A minibinder against the relaxosome protein TraY

A phenylalanine near the end of Escherichia coli TraY lay cradled between the binder's first strand and its helix. That strand paired with the target's acidic tail, while the binder's fourth strand paired with a separate, tyrosine-bearing segment. All structures and outcomes described here were computed, and none was measured in an assay.

Target sequence: MKRFGTRSATGKMVKLKLPVDVESLLIEASNRSGRSRSFEAVIRLKDHLHRYPKFNRAGNIYGKSLVKYLTMRLDDETNQLLIAAKNRSGWCKTDEAADRVIDHLIKFPDFYNSEIFREADKEEDITFNTL

Starting binder: NHMITTRIRLHFEGKVYKVKIEETELSNRTFIMFDFKGKYFIIIGKTRKEARELWKEVILQEIKQ

Predicted starting complex, target first:
């Protein structure tokens, strides 16, 4: 098989569907890091796949937000890890990748730095009345 | 940027549901993440109050299924 054009050199293309508020997180992260938005997403996906191999749930995302699309080019290792993850979860490849990138952006806003600071757990009681 | 984890005992129609939520504010938005009935949810609100109101709507929908 011969490769032609810029996108076929060494990677597998995956298209992400991101809520605009999450895309804003990605843009801010890429500006701080100096990476392109696509590369920022790829390294975060790779990190997420290594940290959470058994992240088996598709995100159900609520909040009125337009969606934006971003294409990533994955190296062979990252692509194989993503395929294994999606086969385990039963979701399609693009949804698995998007959910992982979204989760990573929220939990690691500055990826070169530590994980987001977590406070001690709190407890609440909530009662729903159906009257 | 801080992540707050809250363990909620939700009382609805004589039953108690235990839900753990994670909340954070980033880029002038509030994010709530939680697992419920084998699904993972992300709530995006413009304020903490809005995000919590939307979370209540979503969790009730899931309970009633």
């Amino acid at each position: 098989m011969k490769r032609f054009g810029t996108r076929s050199a060494t990677g597998k293309m995956v298209k992400l569907k991101l809520p605009v508020d999450v895309e804003s997180l990605l843009i801010e992260a890429s500006n701080r890091s100096g990476r392109s938005r696509s590369f920022e997403a790829v390294i975060r996906l790779k990190d997420h796949l290594h940290r959470y191999p058994k992240f088996n749930r598709a995100g159900n995302i609520y909040g009125k937000s337009l969606v934006k699309y971003l294409t990533m080019r994955l190296d062979d290792e990252t692509n194989q890890l993503l395929i294994a993850a999606k086969n385990r979860s039963g979701w399609c490849k693009t949804d698995e990748a998007a959910d992982r990138v979204i989760d990573h952006l929220i939990k690691f806003p500055d990826f070169y730095n530590s994980e987001i600071f977590r406070e001690a757990d709190k407890e609440e009681d909530i009662t729903f009345n159906t009257l | 940027n801080h992540m707050i984890t809250t363990r909620i005992r939700l009382h609805f129609e004589g039953k108690v549901y235990k839900v753990k939520i994670e909340e954070t504010e980033l880029s002038n938005r509030t994010f709530i993440m939680f697992d419920f009935k084998g699904k993972y949810f992300i709530i995006i609100g413009k304020t903490r109050k809005e995000a919590r109101e939307l979370w209540k709507e979503v969790i009730l929908q899931e309970i009633k299924q």

Each variant was built on the best design so far, the incumbent, and its swaps were carried forward only if it did better.

The first swap, N1Q, was predicted to be neutral for binding. At the tip of the first strand, glutamine exchanged packing on target Ile116 for contact with target Pro109 and a backbone hydrogen bond to target Phe117. Neighbouring binder residues lost contacts, perhaps cancelling any gain.

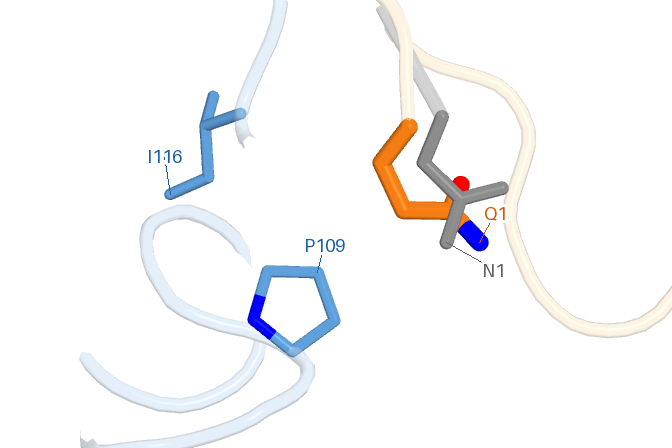
N1Q is shown with target Pro109 and Ile116, the old side chain gray, the new one orange and the target residues blue. Only one of the repeated predictions is pictured each time, with dashes for its possible hydrogen bonds; only those that persist from model to model count as bonds in the text.

With M3Y, modelled binding held steady. This first-strand tyrosine kept methionine's contacts with target Ile116 and Arg118 and added hydrogen bonds to the target backbone at Ile106 and Lys107. Such bonds may only repay the cost of taking a hydroxyl out of water.

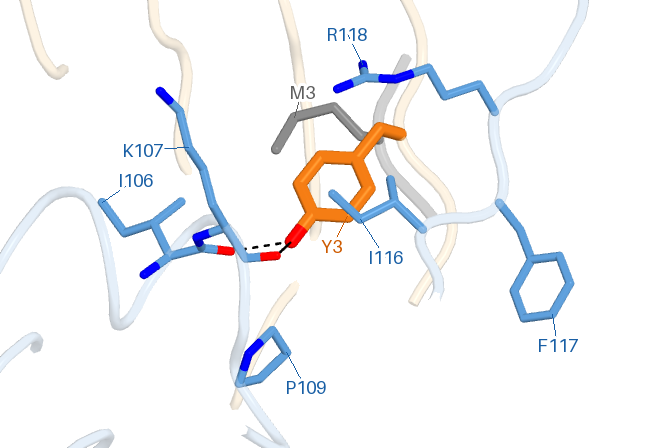
M3Y is shown with target Ile106, Lys107, Ile116 and Arg118.

When the binder took on R7Q, I43A and W55V, its predicted engagement was impaired. First-strand position 7 lost its salt bridge to target Asp121 and its backbone pairing. The smaller residues at 43, in the fourth strand, and 55, in the helix, no longer reached target Tyr62 and Ile126, respectively. The binder also shifted, and no single swap could be blamed.

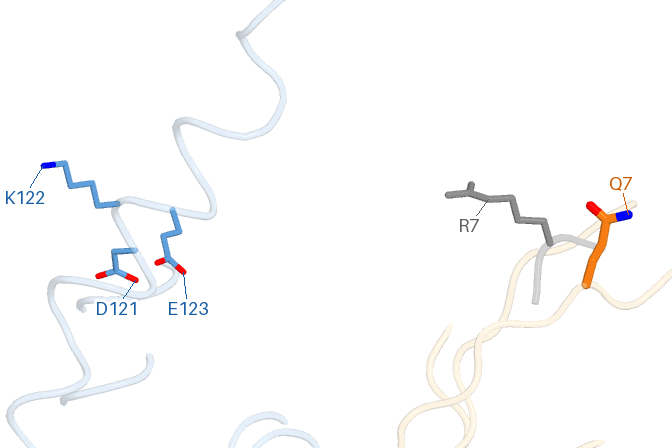
R7Q is shown with target Asp121, Lys122 and Glu123.

The E22D variant's computed affinity increased, making it the incumbent. The shorter acid on the second strand kept the salt bridge to target Arg118, and binder Asn1 gained contact with target Pro109, while some packing disappeared elsewhere. These contacts did not clearly explain the gain.

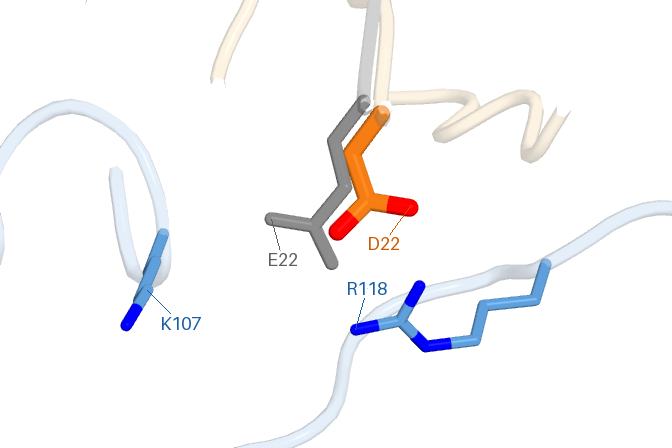
E22D is shown with target Lys107 and Arg118.

Together, L10A, N28G and Y40R made a predicted winner, and all were kept. On the fourth strand, arginine still lay against target Phe55 and Arg57 but replaced tyrosine's hydrogen bond to target Asp103 with a salt bridge. First-strand Ala10 still touched target Phe128, and loop position 28 made no lasting contact before or after. Charge pairing was a plausible cause, though this variant did not isolate it.

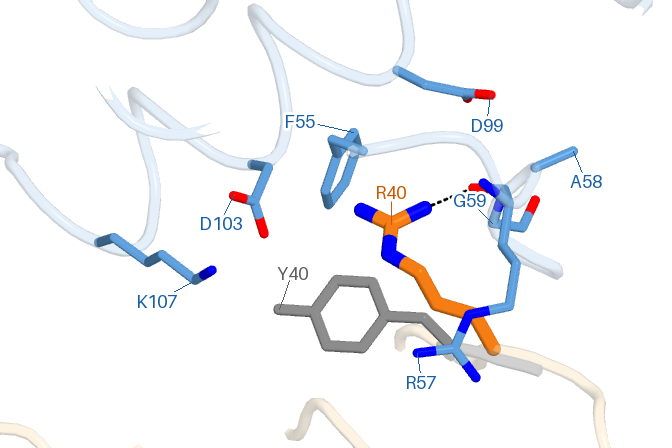
Y40R is shown with target Phe55, Arg57, Asp99 and Asp103.

With I8V, computed binding stayed level with the incumbent. Valine, one carbon smaller, still reached target Ile126 from the first strand, suggesting that either branched side chain sufficed.

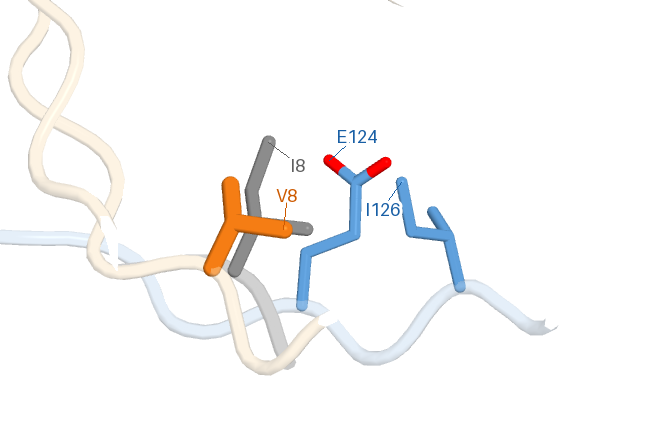
I8V is shown with target Glu124 and Ile126.

Once the binder carried T5H, F12Y and K56G, its expected engagement weakened. On the first strand, His5 traded packing on target Asp121 for a hydrogen bond to target Glu119, and Tyr12 added one to target Asn129. In the helix, Gly56 gave up nearly all of lysine's packing on target Ile126 and Phe128. Glycine can also destabilize helices, but the swaps' effects could not be separated.

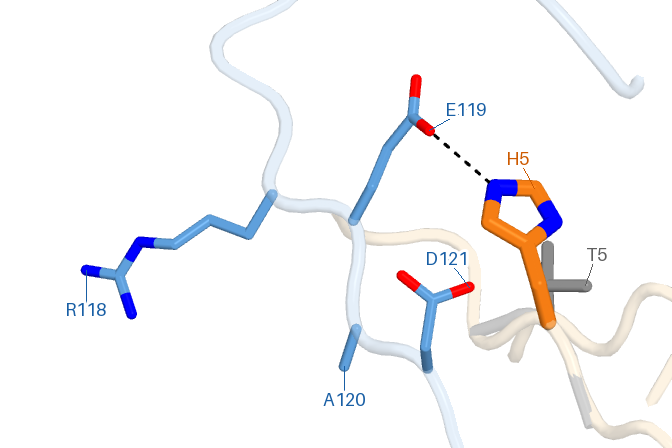
T5H is shown with target Arg118, Glu119, Ala120 and Asp121.

The M3F variant's predicted affinity rose, and it became the incumbent. Methionine had by then rested against target Ile106, Lys107 and Arg118. Phenylalanine exchanged the last for target Ile116 and paired its backbone with target Phe117 and Glu119, while binder Asn1 gained hydrogen bonds to target Ile106 and Lys107. The ring may have seated the strand's tip better, although tyrosine's neutral result in the starting design suggested that aromaticity alone was not enough.

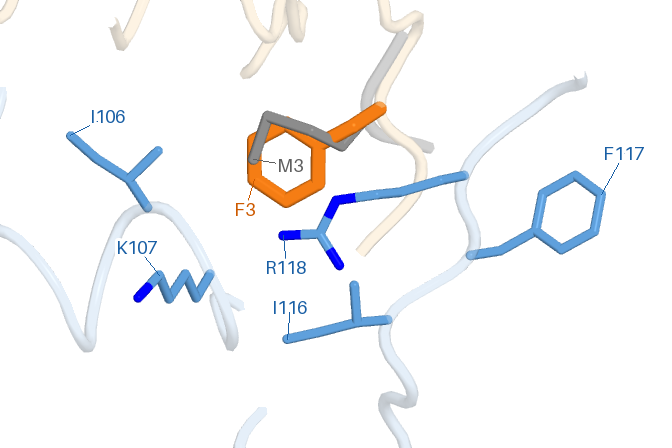
M3F is shown with target Ile106, Lys107, Ile116 and Phe117.

Tried on this incumbent, N1Q was a predicted loser by a wide margin. Glutamine lost asparagine's backbone bonds to target Lys107 and Glu115, along with its packing on that lysine. The extra methylene had been harmless when this position was lightly engaged, but now apparently disturbed a close-fitting network.

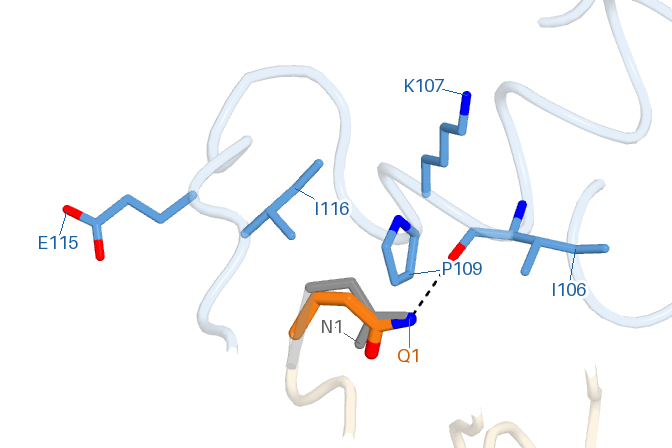
N1Q is shown with target Ile106, Lys107, Pro109 and Glu115.

With R40T, modelled binding deteriorated. Threonine touched target Arg57 and Asn60 but gave up the packing on target Phe55 and Ala58 and the salt bridge to target Asp103. A short, neutral side chain seemed unable to span the distance to that helix-borne acid.

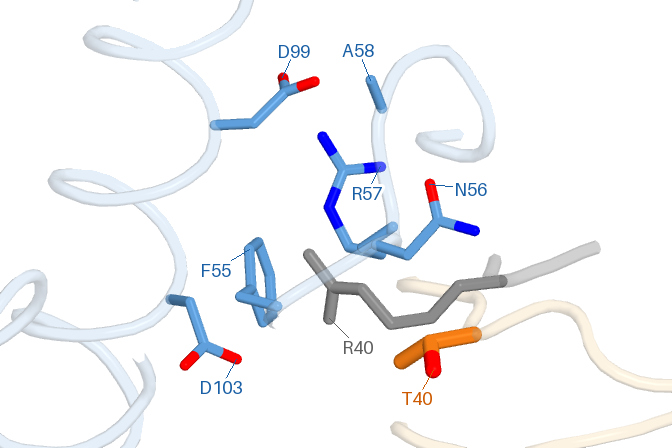
R40T is shown with target Phe55, Arg57, Ala58 and Asp103.

When the binder took on R40Y, its predicted engagement was severely impaired. Tyrosine reached target Phe55 and Arg57 but offered target Asp103 a hydrogen bond in place of a salt bridge. This lone reversal pointed to arginine as a source of the earlier joint gain, probably through its charge.

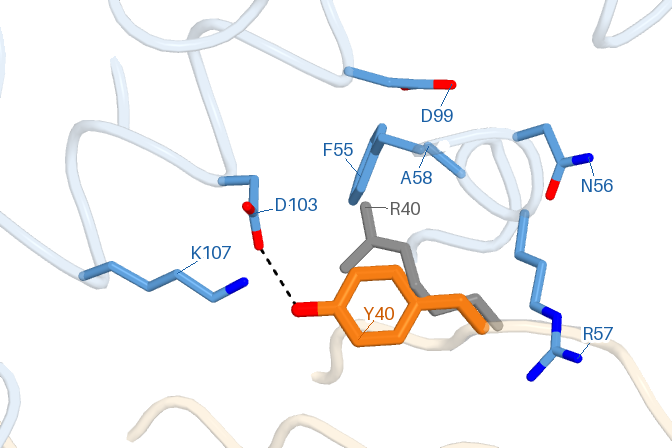
R40Y is shown with target Phe55, Arg57, Asp99 and Asp103.

The K56L variant's computed affinity was maintained. Leucine in the helix kept contact with target Phe128 and left target Ile126, while binder Ala10 made the opposite move. The patch stayed covered, apparently with no need for lysine's charge.

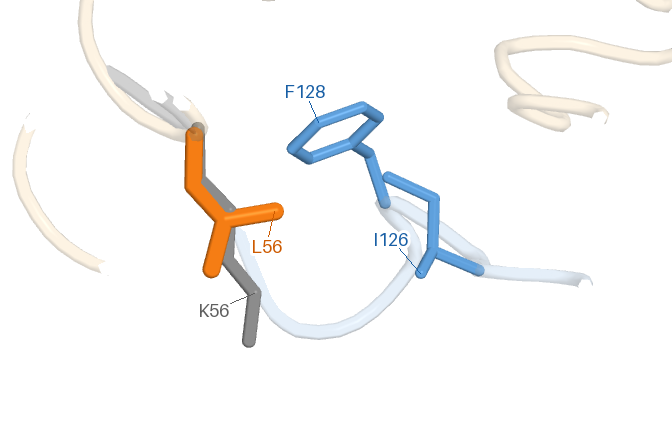
K56L is shown with target Ile126 and Phe128.

The combination of H2K, A10L and R40Y lost heavily in predicted binding. First-strand Lys2 gave up histidine's contacts with target Phe117 and Glu119 and only grazed target Arg118. Binder Leu10 touched target Phe128 as alanine had, and binder Tyr40 again lacked the salt bridge. That last swap had been very costly alone, so the others' share remained uncertain.

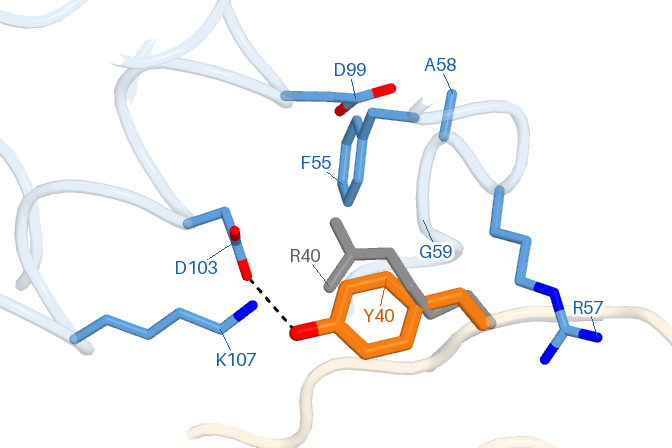
R40Y is shown with target Phe55, Arg57, Gly59 and Asp103.

With E13Q, expected binding held steady. This loop residue lost its charge and its contact with target Thr130, which suggested that neither contributed much.

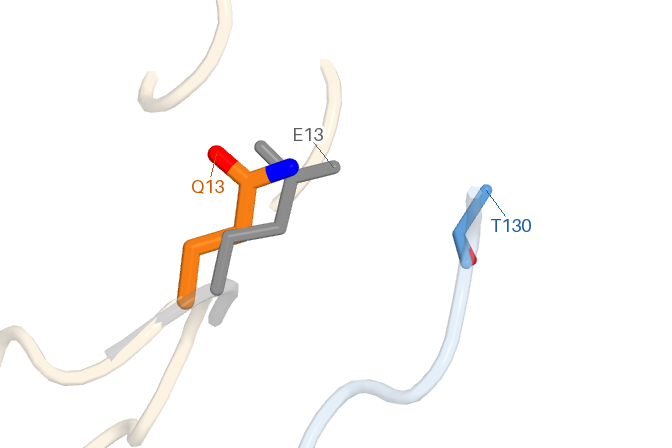
E13Q is shown with target Thr130.

When the binder acquired T5L, its modelled engagement was preserved. Threonine had only brushed the target, whereas leucine leaned from the first strand onto target Arg118 and Asp121 and paired with the backbone of target Lys122. Binder His2 lost its hydrogen bond to target Glu119, possibly offsetting this.

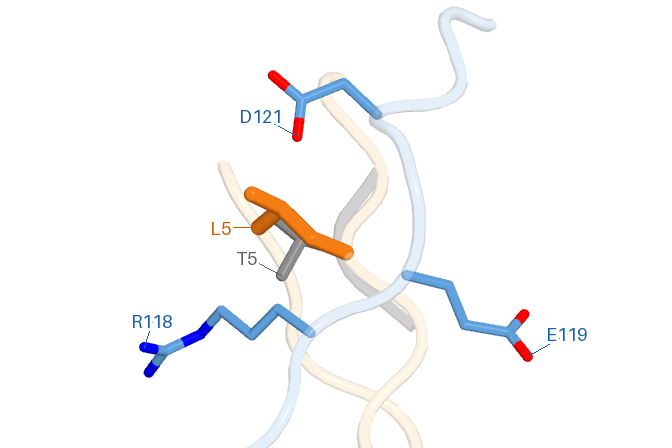
T5L is shown with target Arg118, Glu119 and Asp121.

The R7N variant's predicted affinity was about the same. Asparagine retained the backbone pairing with target Lys122 and Glu124 and added a hydrogen bond to target Asp121. Arginine formed no salt bridge in this incumbent, so the position seemed to act mainly through its backbone.

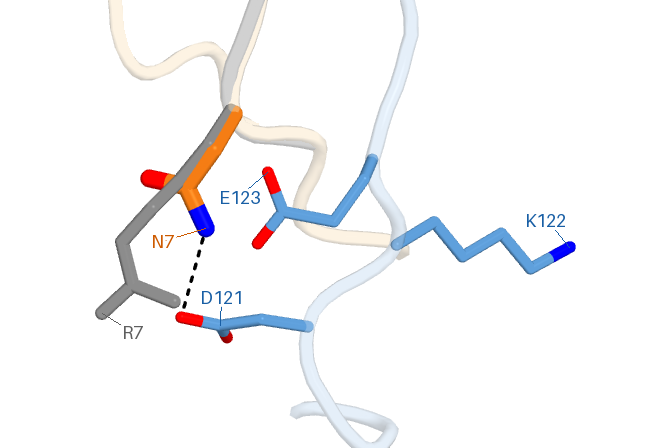
R7N is shown with target Asp121, Lys122 and Glu123.

Together, R40Y, F41Y and I44F left predicted binding far weaker. Along the fourth strand, Phe44 added target Pro19, Val22, Tyr62 and Gly63 to isoleucine's packing partners, and Tyr41 stayed on target Tyr62. Binder Tyr40, however, forfeited the salt bridge, and binder Ile42 lost its backbone bond to target Asn60. The broader packing did not rescue R40Y, and its own value remained unknown.

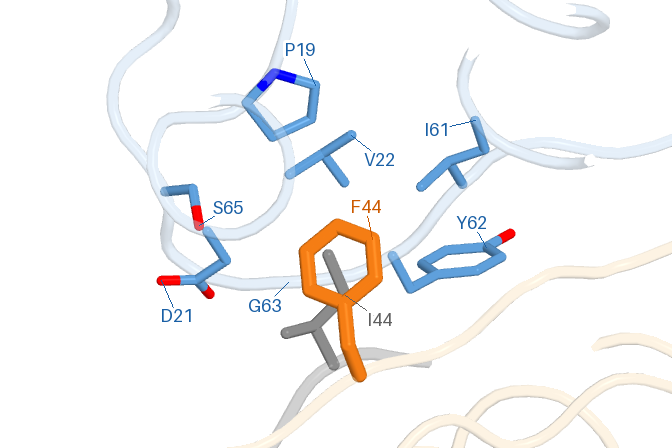
I44F is shown with target Pro19, Asp21, Val22, Ile61 and Tyr62.

The best design overall carried M3F, L10A, E22D, N28G and Y40R. It was predicted to bind far better than the starting binder, with a confidently modelled interface.

Final binder: NHFITTRIRAHFEGKVYKVKIDETELSGRTFIMFDFKGKRFIIIGKTRKEARELWKEVILQEIKQ

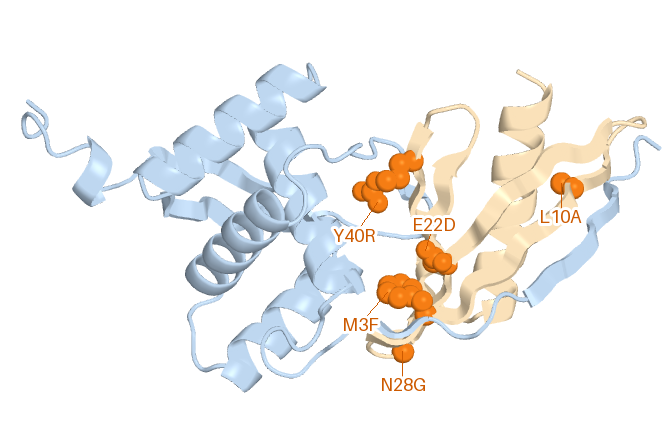
The final complex is shown with the target pale blue, the binder pale orange and the side chains that differ from the start as orange spheres.

The predictions favored a binder that paired its first strand with the target's tail and its fourth with target Asn60 and Tyr62. The clearest side-chain preferences were a long, positive arginine at binder position 40 facing target Asp103, a phenylalanine at 3 against target Ile106, Lys107 and Ile116, and, alongside that ring, a compact asparagine at 1. At 22, the shorter acid was favored opposite target Arg118.

Hydrophobic side chains formed much of the remaining interface, though most were never varied alone. Binder Phe41, Ile43, Leu54 and Val58 covered target Tyr62, binder Trp55 met target Ile126, and binder Phe12, Ile59 and Leu60 surrounded target Phe128. Binder positions 5, 7, 8, 13 and 56 each tolerated a single swap. The predictions argued against tyrosine or threonine at 40, against glutamine at 1 once Phe3 was present and, less certainly, against shrinking the side chains that covered target Tyr62, Ile126 and Phe128.